# Editing a minibinder against Repressor protein C

The starting design is a helical minibinder of 63 residues that rests its second, third and fourth helices against a largely helical face of Repressor protein C from Enterobacterales.

Target sequence: MNMSQKIRAIRKAEGLTQIKFCELTNIPLGTLKNYEGDHSSPGLSTILQITNHPKFEKYTLWLMTDKTAPESGQISPTLSPDGAEHKMSHHLGRKTG

Starting design: SEEEEEAEGISEEELRKIVRRVIDYLKKNLPKKRKKNLKLISDVLRNNPKKARQLLKMLKADQ

Structure prediction before any mutation:
């Protein structure tokens, strides 16, 4: 999952439109559309614009490293491919291998 | 150097420099209440040269 895909996954897991996500993060809408359309890649300052908001702080470690630390309150979004959200539930972390 | 060789073959010294640069940037830009995340990120990056390099590239994209 590239950085643009991760940002989209967070947005969808929180149930937000692109417009609302941009309002919360102060990312320009055209910029977010370019990220999610794979026309450009976000820089680290963009990641910080996202993680500085209290709603998205819990994704900081995952955005930057792909790792989680649930014991420290750091999680990933739990999305199906269709963008369905599982909210803050880590339900069915099942791996078949 | 080529794309794949760079992804796996950085020295411990180079990795340390990359991690320091990324962490210094994050330290200046993260709120104080979230400084615990710096330790978590640093620990992962010190063991993940590919990730450390990716974050450095993203930091440079801001310049």
């Amino acid at each position: 999952m590239n950085m643009s895909q991760k940002i989209r996954a967070i947005r969808k897991a929180e149930g937000l439109t692109q417009i609302k996500f941009c309002e919360l993060t102060n990312i320009p809408l055209g910029t977010l559309k370019n990220y999610e359309g794979d026309h450009s890649s976000p820089g680290l300052s963009t990641i910080l614009q996202i993680t500085n908001h209290p709603k998205f702080e819990k994704y900081t470690l995952w955005l930057m490293t792909d790792k989680t630390a649930p014991e420290s309150g750091q999680i990933s979004p739990t999305l199906s491919p269709d963008g369905a959200e599982h909210k803050m539930s880590h339900h069915l972390g099942r791996k078949t291998g | 150097s080529e794309e794949e060789e760079e992804a796996e073959g950085i020295s411990e010294e180079e990795l340390r420099k990359i991690v320091r640069r990324v962490i210094d940037y994050l330290k200046k830009n993260l709120p104080k209440k979230r400084k615990k995340n710096l330790k978590l990120i640093s620990d992962v990056l010190r063991n993940n040269p590919k990730k450390a390099r990716q974050l450095l590239k993203m930091l440079k994209a801001d310049q």

The middle of the interface is hydrophobic: binder Y25 and L26 lie against target L44 and L48, while binder L26, I41 and L55 gather around target M64. On one flank, binder N37 hydrogen-bonds to target E57 and Q74. On the other, binder D62 hydrogen-bonds to the backbone of target L44 and S45, where a helix begins.

All structures and effects on binding here are a prediction model's presumably reasonable guesses, and none has been measured. Each round edits the working design, meaning the best so far, and is judged against it. Only edits that come out ahead are kept.

## Round 1: R34K

With R34K, predicted binding is essentially unchanged. Both side chains reach from a binder loop to target E57, and the salt bridge that lysine adds brings no evident benefit.

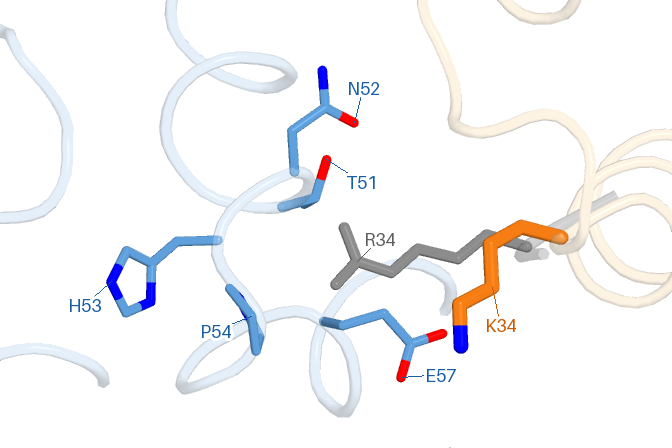
R34K beside target N52, P54 and E57, with the old side chain gray, the new one orange and target residues blue. These views use one predicted model apiece and draw its polar contacts as dashes; only those that persist from model to model count as bonds in the text.

## Round 2: K17R

K17R comes out level in the prediction. Neither residue at this helix 2 position makes steady contact with the target, and the positive charge is conserved.

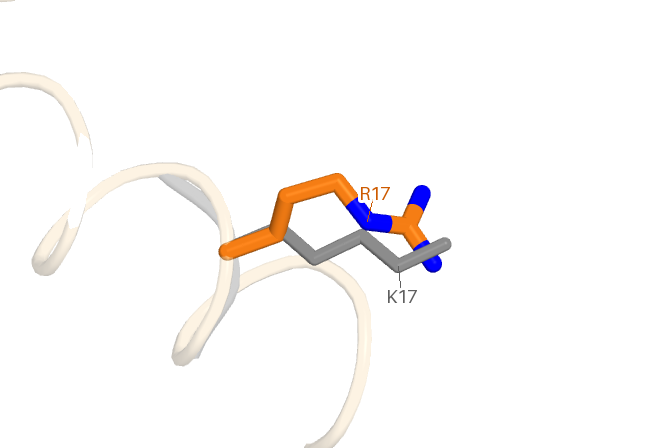
K17R, with no target residue near enough to draw.

## Round 3: N37Y

N37Y is predicted to diminish binding. On helix 3, tyrosine keeps the hydrogen bonds to target E57 and Q74 and adds packing against the latter. The contacts don't explain the setback, though the ring may be awkward to accommodate.

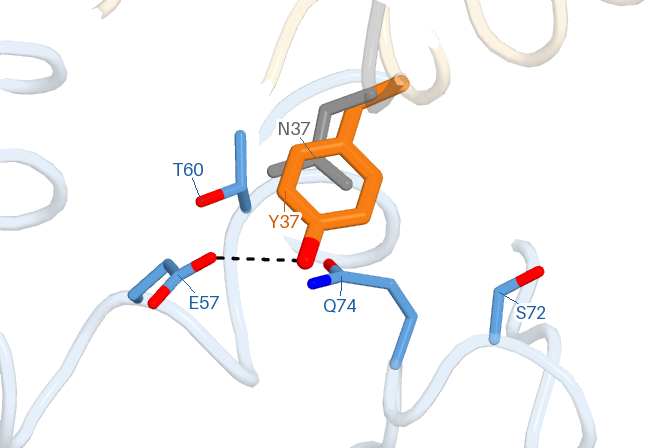
N37Y among target E57, T60, S72 and Q74.

## Round 4: L55Y/D62N

L55Y/D62N comes out far behind in the prediction. On helix 4, tyrosine stays against target M64, bonds to its backbone and reaches target L44, but binder L26 loses target L44 and binder I41 loses target M64. Asparagine gives up aspartate's hydrogen bonds at the start of the target helix, where exposed backbone NH groups suit a negative charge. Either edit could be responsible.

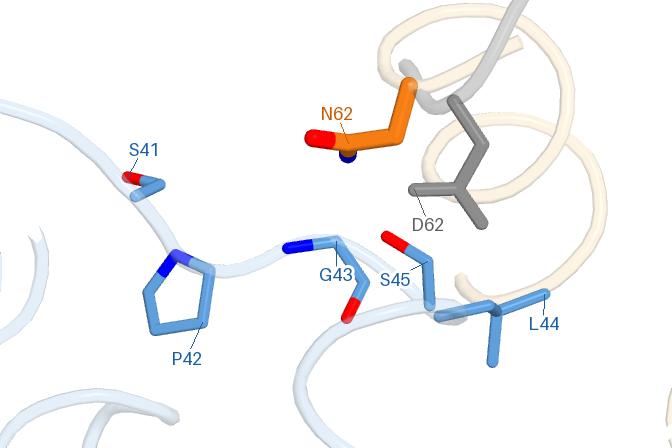
D62N near target G43, L44 and S45.

## Round 5: L59M/A61V

L59M/A61V leaves predicted binding about where it was. Methionine settles against target L44, which leucine only grazed, and valine reaches target G43, where alanine had no steady contact. This extra packing from helix 4 seems to add little.

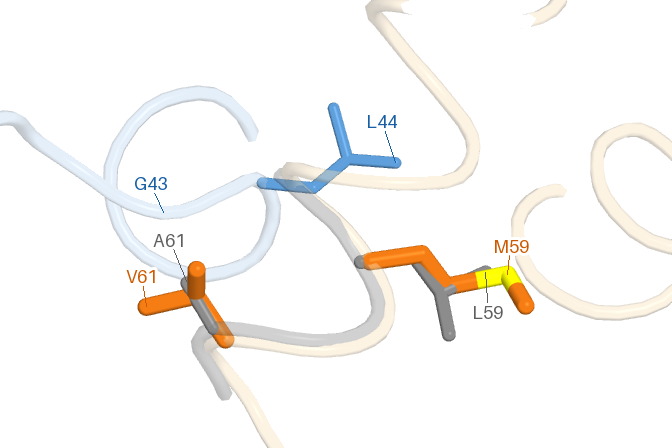
L59M/A61V beside target G43 and L44.

## Round 6: L30M

L30M outperforms the working design in silico and is carried forward. This loop position packs against target L48 before and after, while neighbouring binder N29 gains a backbone hydrogen bond to target N52. Flexible, unbranched methionine may let the loop settle more comfortably.

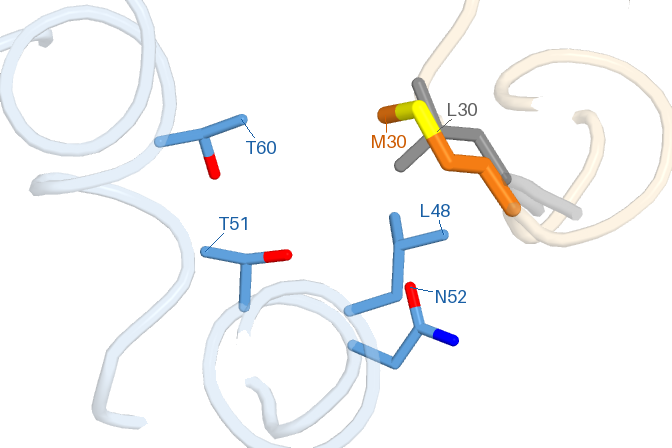
L30M near target L48, T51, N52 and T60.

## Round 7: L26I/N37W

Predicted binding is sharply reduced by L26I/N37W. The binder can no longer be placed reliably, so its new contacts are unknown. Isoleucine's branching could disturb helix 2 against target L44, L48 and M64, or tryptophan could crowd the polar site at target E57.

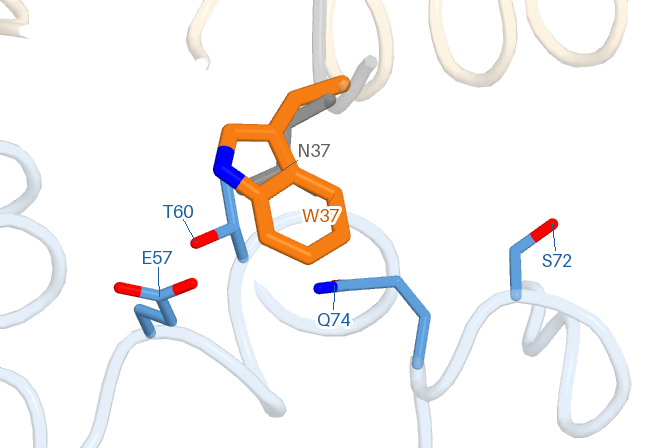
N37W with target E57, T60, S72 and Q74.

## Round 8: L55Y

On its own, L55Y is predicted to bind far worse. Tyrosine again keeps leucine's contact with target M64, adding a bond to its backbone and packing on target L44, while binder L40 loses target A69. I suspect the larger, more polar ring shifts the surrounding packing. This edit could have been enough to cause the loss in round 4.

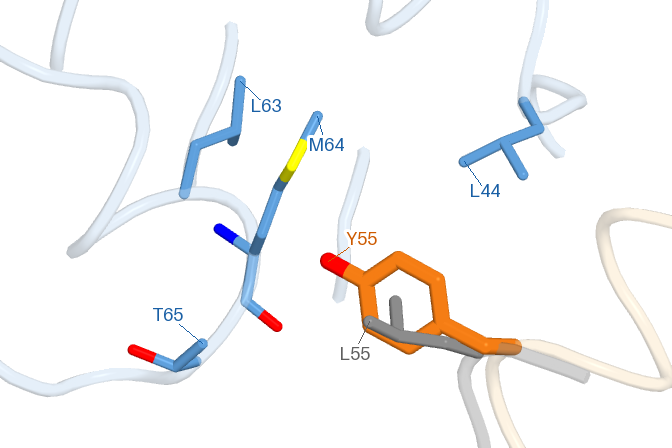
L55Y among target L44, L63, M64 and T65.

## Round 9: M30E/L40P

M30E/L40P underperforms badly in silico, and no dependable pose emerges. Glutamate puts a charge where methionine covered target L48. Proline replaces a leucine that lay against target L61 and A69, and may distort helix 3. Their effects can't be separated.

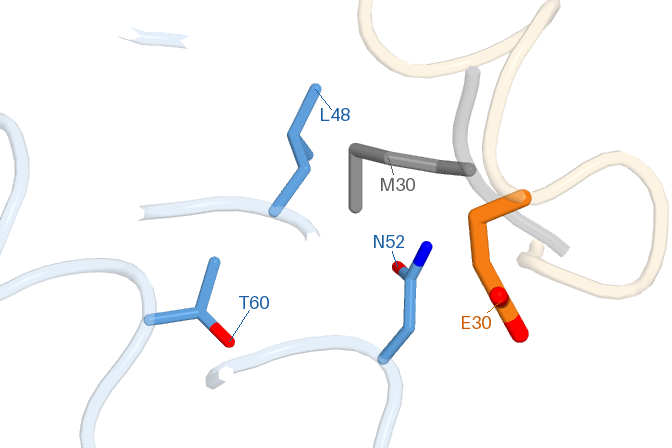
M30E laid onto the earlier design's pose, near target L48, N52 and T60.

## Round 10: P31A

P31A makes no real difference to predicted binding. Proline's packing against target N52 gives way to a backbone hydrogen bond with the same residue, so the loop apparently manages without the rigid ring.

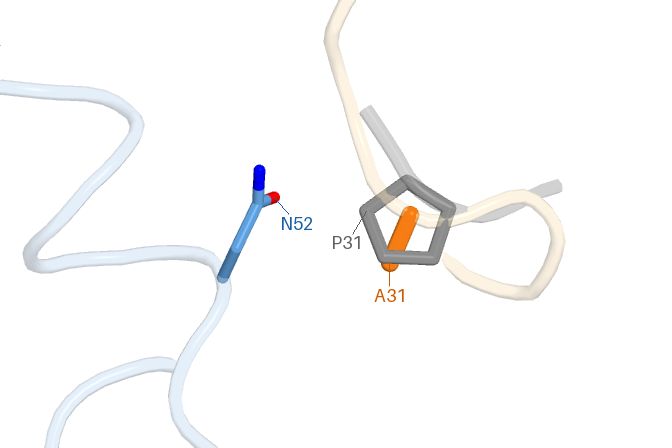
P31A beside target N52.

## Round 11: Y25Q

Y25Q is predicted to diminish binding greatly. Tyrosine spans target L44 and L48 from helix 2, whereas glutamine holds no lasting contact. The likely cost is the broad aromatic face that covered those leucines.

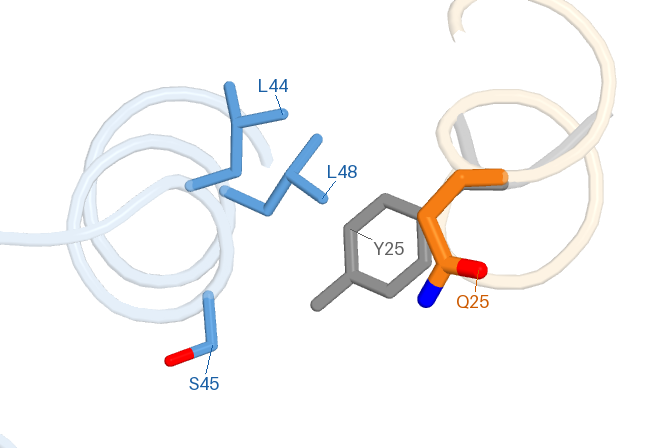
Y25Q facing target L44, S45 and L48.

## Round 12: N29V/M58V

N29V/M58V falls far behind in the prediction. Binder V29 still meets target L48 but loses the backbone bond to target N52, and binder V58 keeps target G43 and L44 but loses target M3. Binder Y25 also slips off target L48. Valine's β-branching is unfavorable in helices, which could matter at either site.

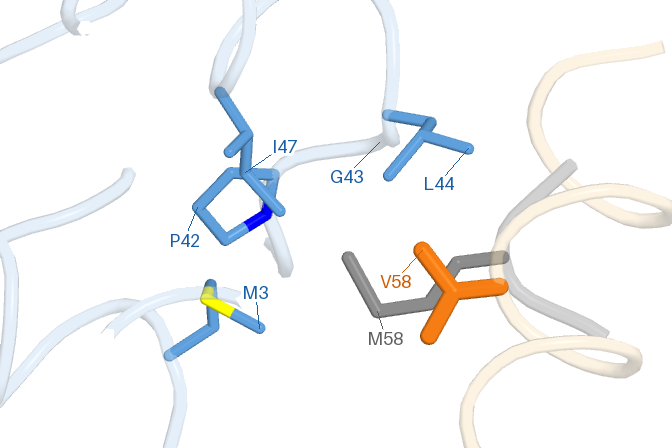
M58V near target M3, G43, L44 and I47.

## Round 13: L59Y

L59Y performs on a par with the working design in silico. Leucine now packs against target L44 and tyrosine only brushes it, suggesting that this contact contributes little.

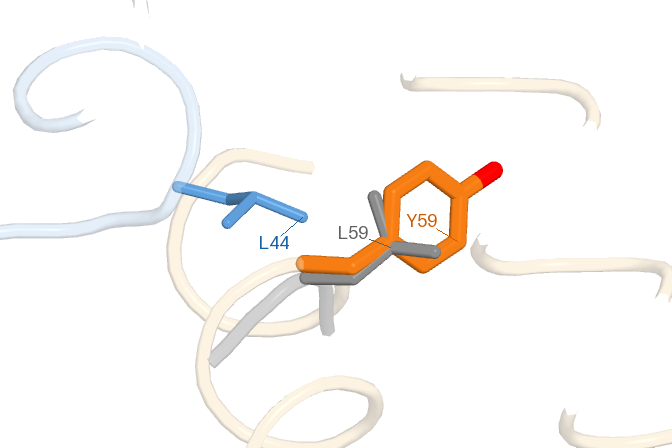
L59Y beside target L44.

## Round 14: Y25M/K51R

With Y25M/K51R, predicted binding is greatly reduced. Methionine loses target L48 and scarcely reaches target L44. On helix 4, arginine trades lysine's salt bridge with target D66 for bonds to the backbone of target L63 and M64, close to the like charge of target K6. Round 11 makes the missing ring a suspect, but arginine may contribute.

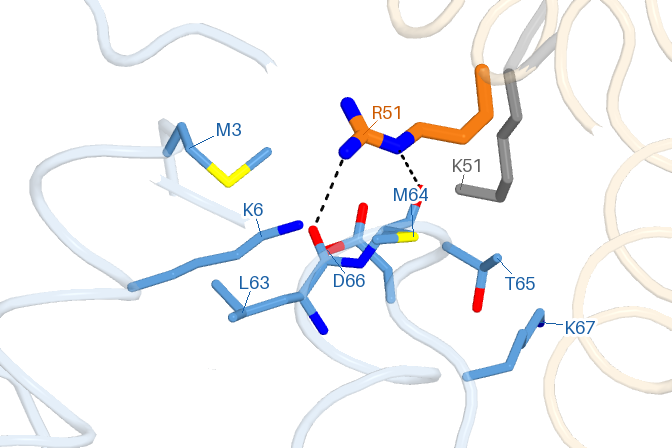
K51R near target K6, L63, M64, T65 and D66.

## Round 15: R34K/D62Q

R34K/D62Q is predicted to bind about as well as the working design. Lysine stays against target E57. Glutamine loses some of aspartate's contacts but keeps the bonds to the backbone of target L44 and S45, which may matter more than the charge.

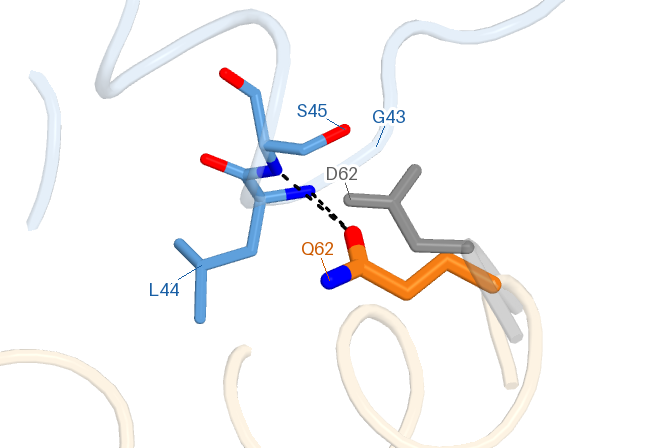
D62Q beside target G43, L44 and S45.

## Round 16: R34E/K51A

The prediction for R34E/K51A is effectively a tie. Glutamate still lies against target E57 despite their like charges, while alanine gives up the salt bridge to target D66 and most of the contact with target T65. Neither positive charge appears essential.

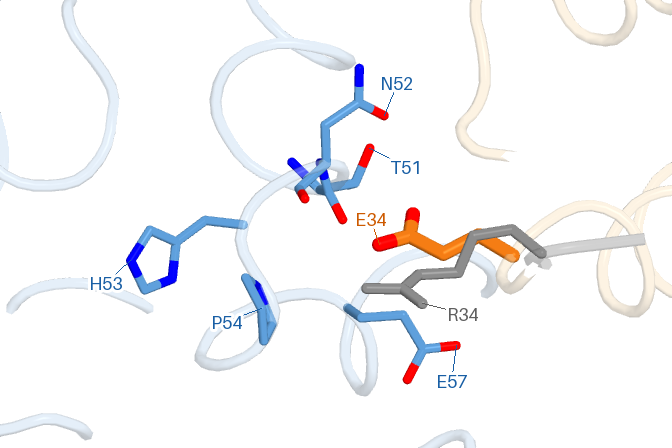
R34E near target N52, P54 and E57.

## Round 17: E8L/M58A

E8L/M58A is predicted to boost binding, and both edits join the working design. Binder position 8, on helix 1, has no steady target contact either way. Alanine loses methionine's contact with target M3, stays against target G43 and L44, and restores a backbone-to-backbone hydrogen bond with target L44 that the starting design had. A small side chain may let helix 4 sit closer, although neither edit is tested alone.

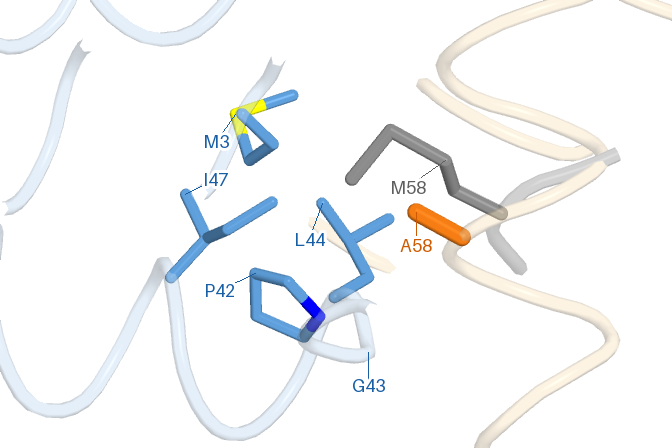
M58A near target M3, G43, L44 and I47.

## Round 18: N37L

N37L is predicted to bind far worse, leaving no trustworthy pose. Leucine is close to asparagine in size, but its side chain cannot hydrogen-bond to target E57, so lost polarity is a plausible cause.

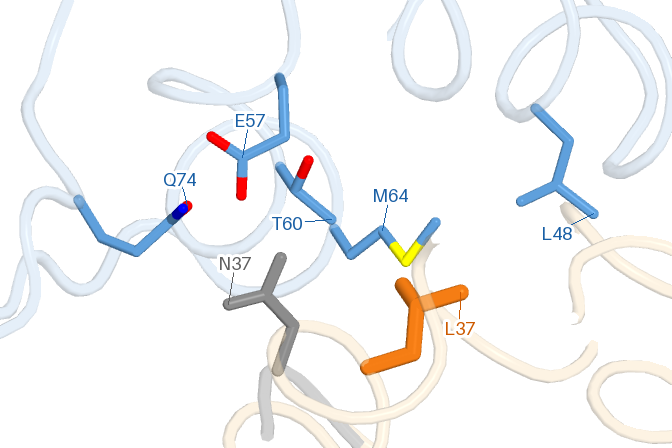
N37L laid onto the earlier design's pose, near target E57, T60 and Q74.

## Round 19: L40R

L40R underperforms in silico. Arginine keeps leucine's contacts with target L61 and A69 and adds a salt bridge to target E71 and a hydrogen bond to target S72. These gains don't account for the result; partly burying a charge may cost more than they return.

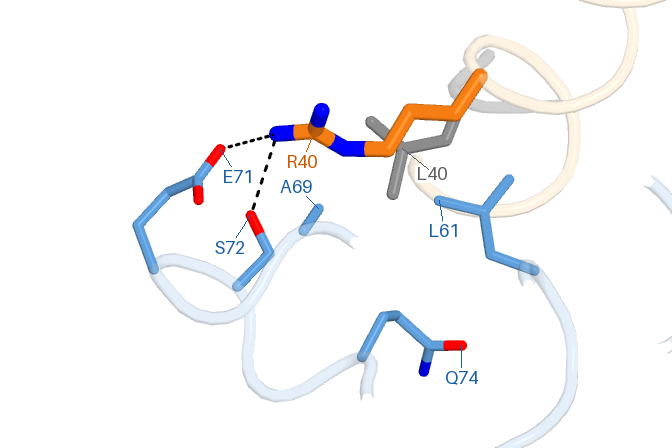
L40R among target L61, A69, E71 and S72.

## The final design: E8L/L30M/M58A

The best design overall combines the edits of rounds 6 and 17. Its predicted binding is much improved over the start, and its interface is modelled with confidence.

Final sequence: SEEEEEALGISEEELRKIVRRVIDYLKKNMPKKRKKNLKLISDVLRNNPKKARQLLKALKADQ

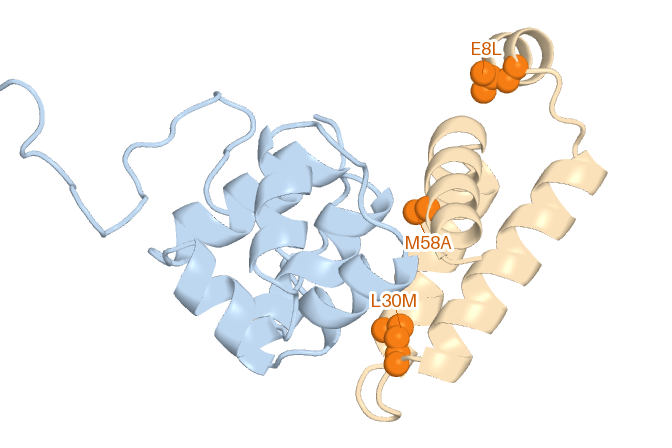
The final complex, with the target pale blue, the binder pale orange and the E8L/L30M/M58A side chains as orange spheres.

## What this target wants

The predictions favor well-fitted hydrophobic cover over target L44, L48, L61 and M64. On the binder, that means an aromatic ring at 25, methionine at 30 and leucine at 40 and 55, alongside L26 and I41, which are never changed in isolation. Alanine at 58 is favored, at least together with E8L.

At the flanks, they favor a compact polar side chain at binder 37 for target E57, and a hydrogen-bond acceptor at binder 62 that reaches the backbone of target L44 and S45. Binder positions 17, 31, 34, 59 and 61 tolerate the edits tried, and the salt bridge from binder K51 looks dispensable.

They argue against removing the binder's ring at 25, adding a ring at 55, placing bulky or nonpolar residues at 37, and putting arginine at 40. Extra contacts alone are a poor guide, since N37Y, L55Y and L40R all add some and are still predicted to bind worse.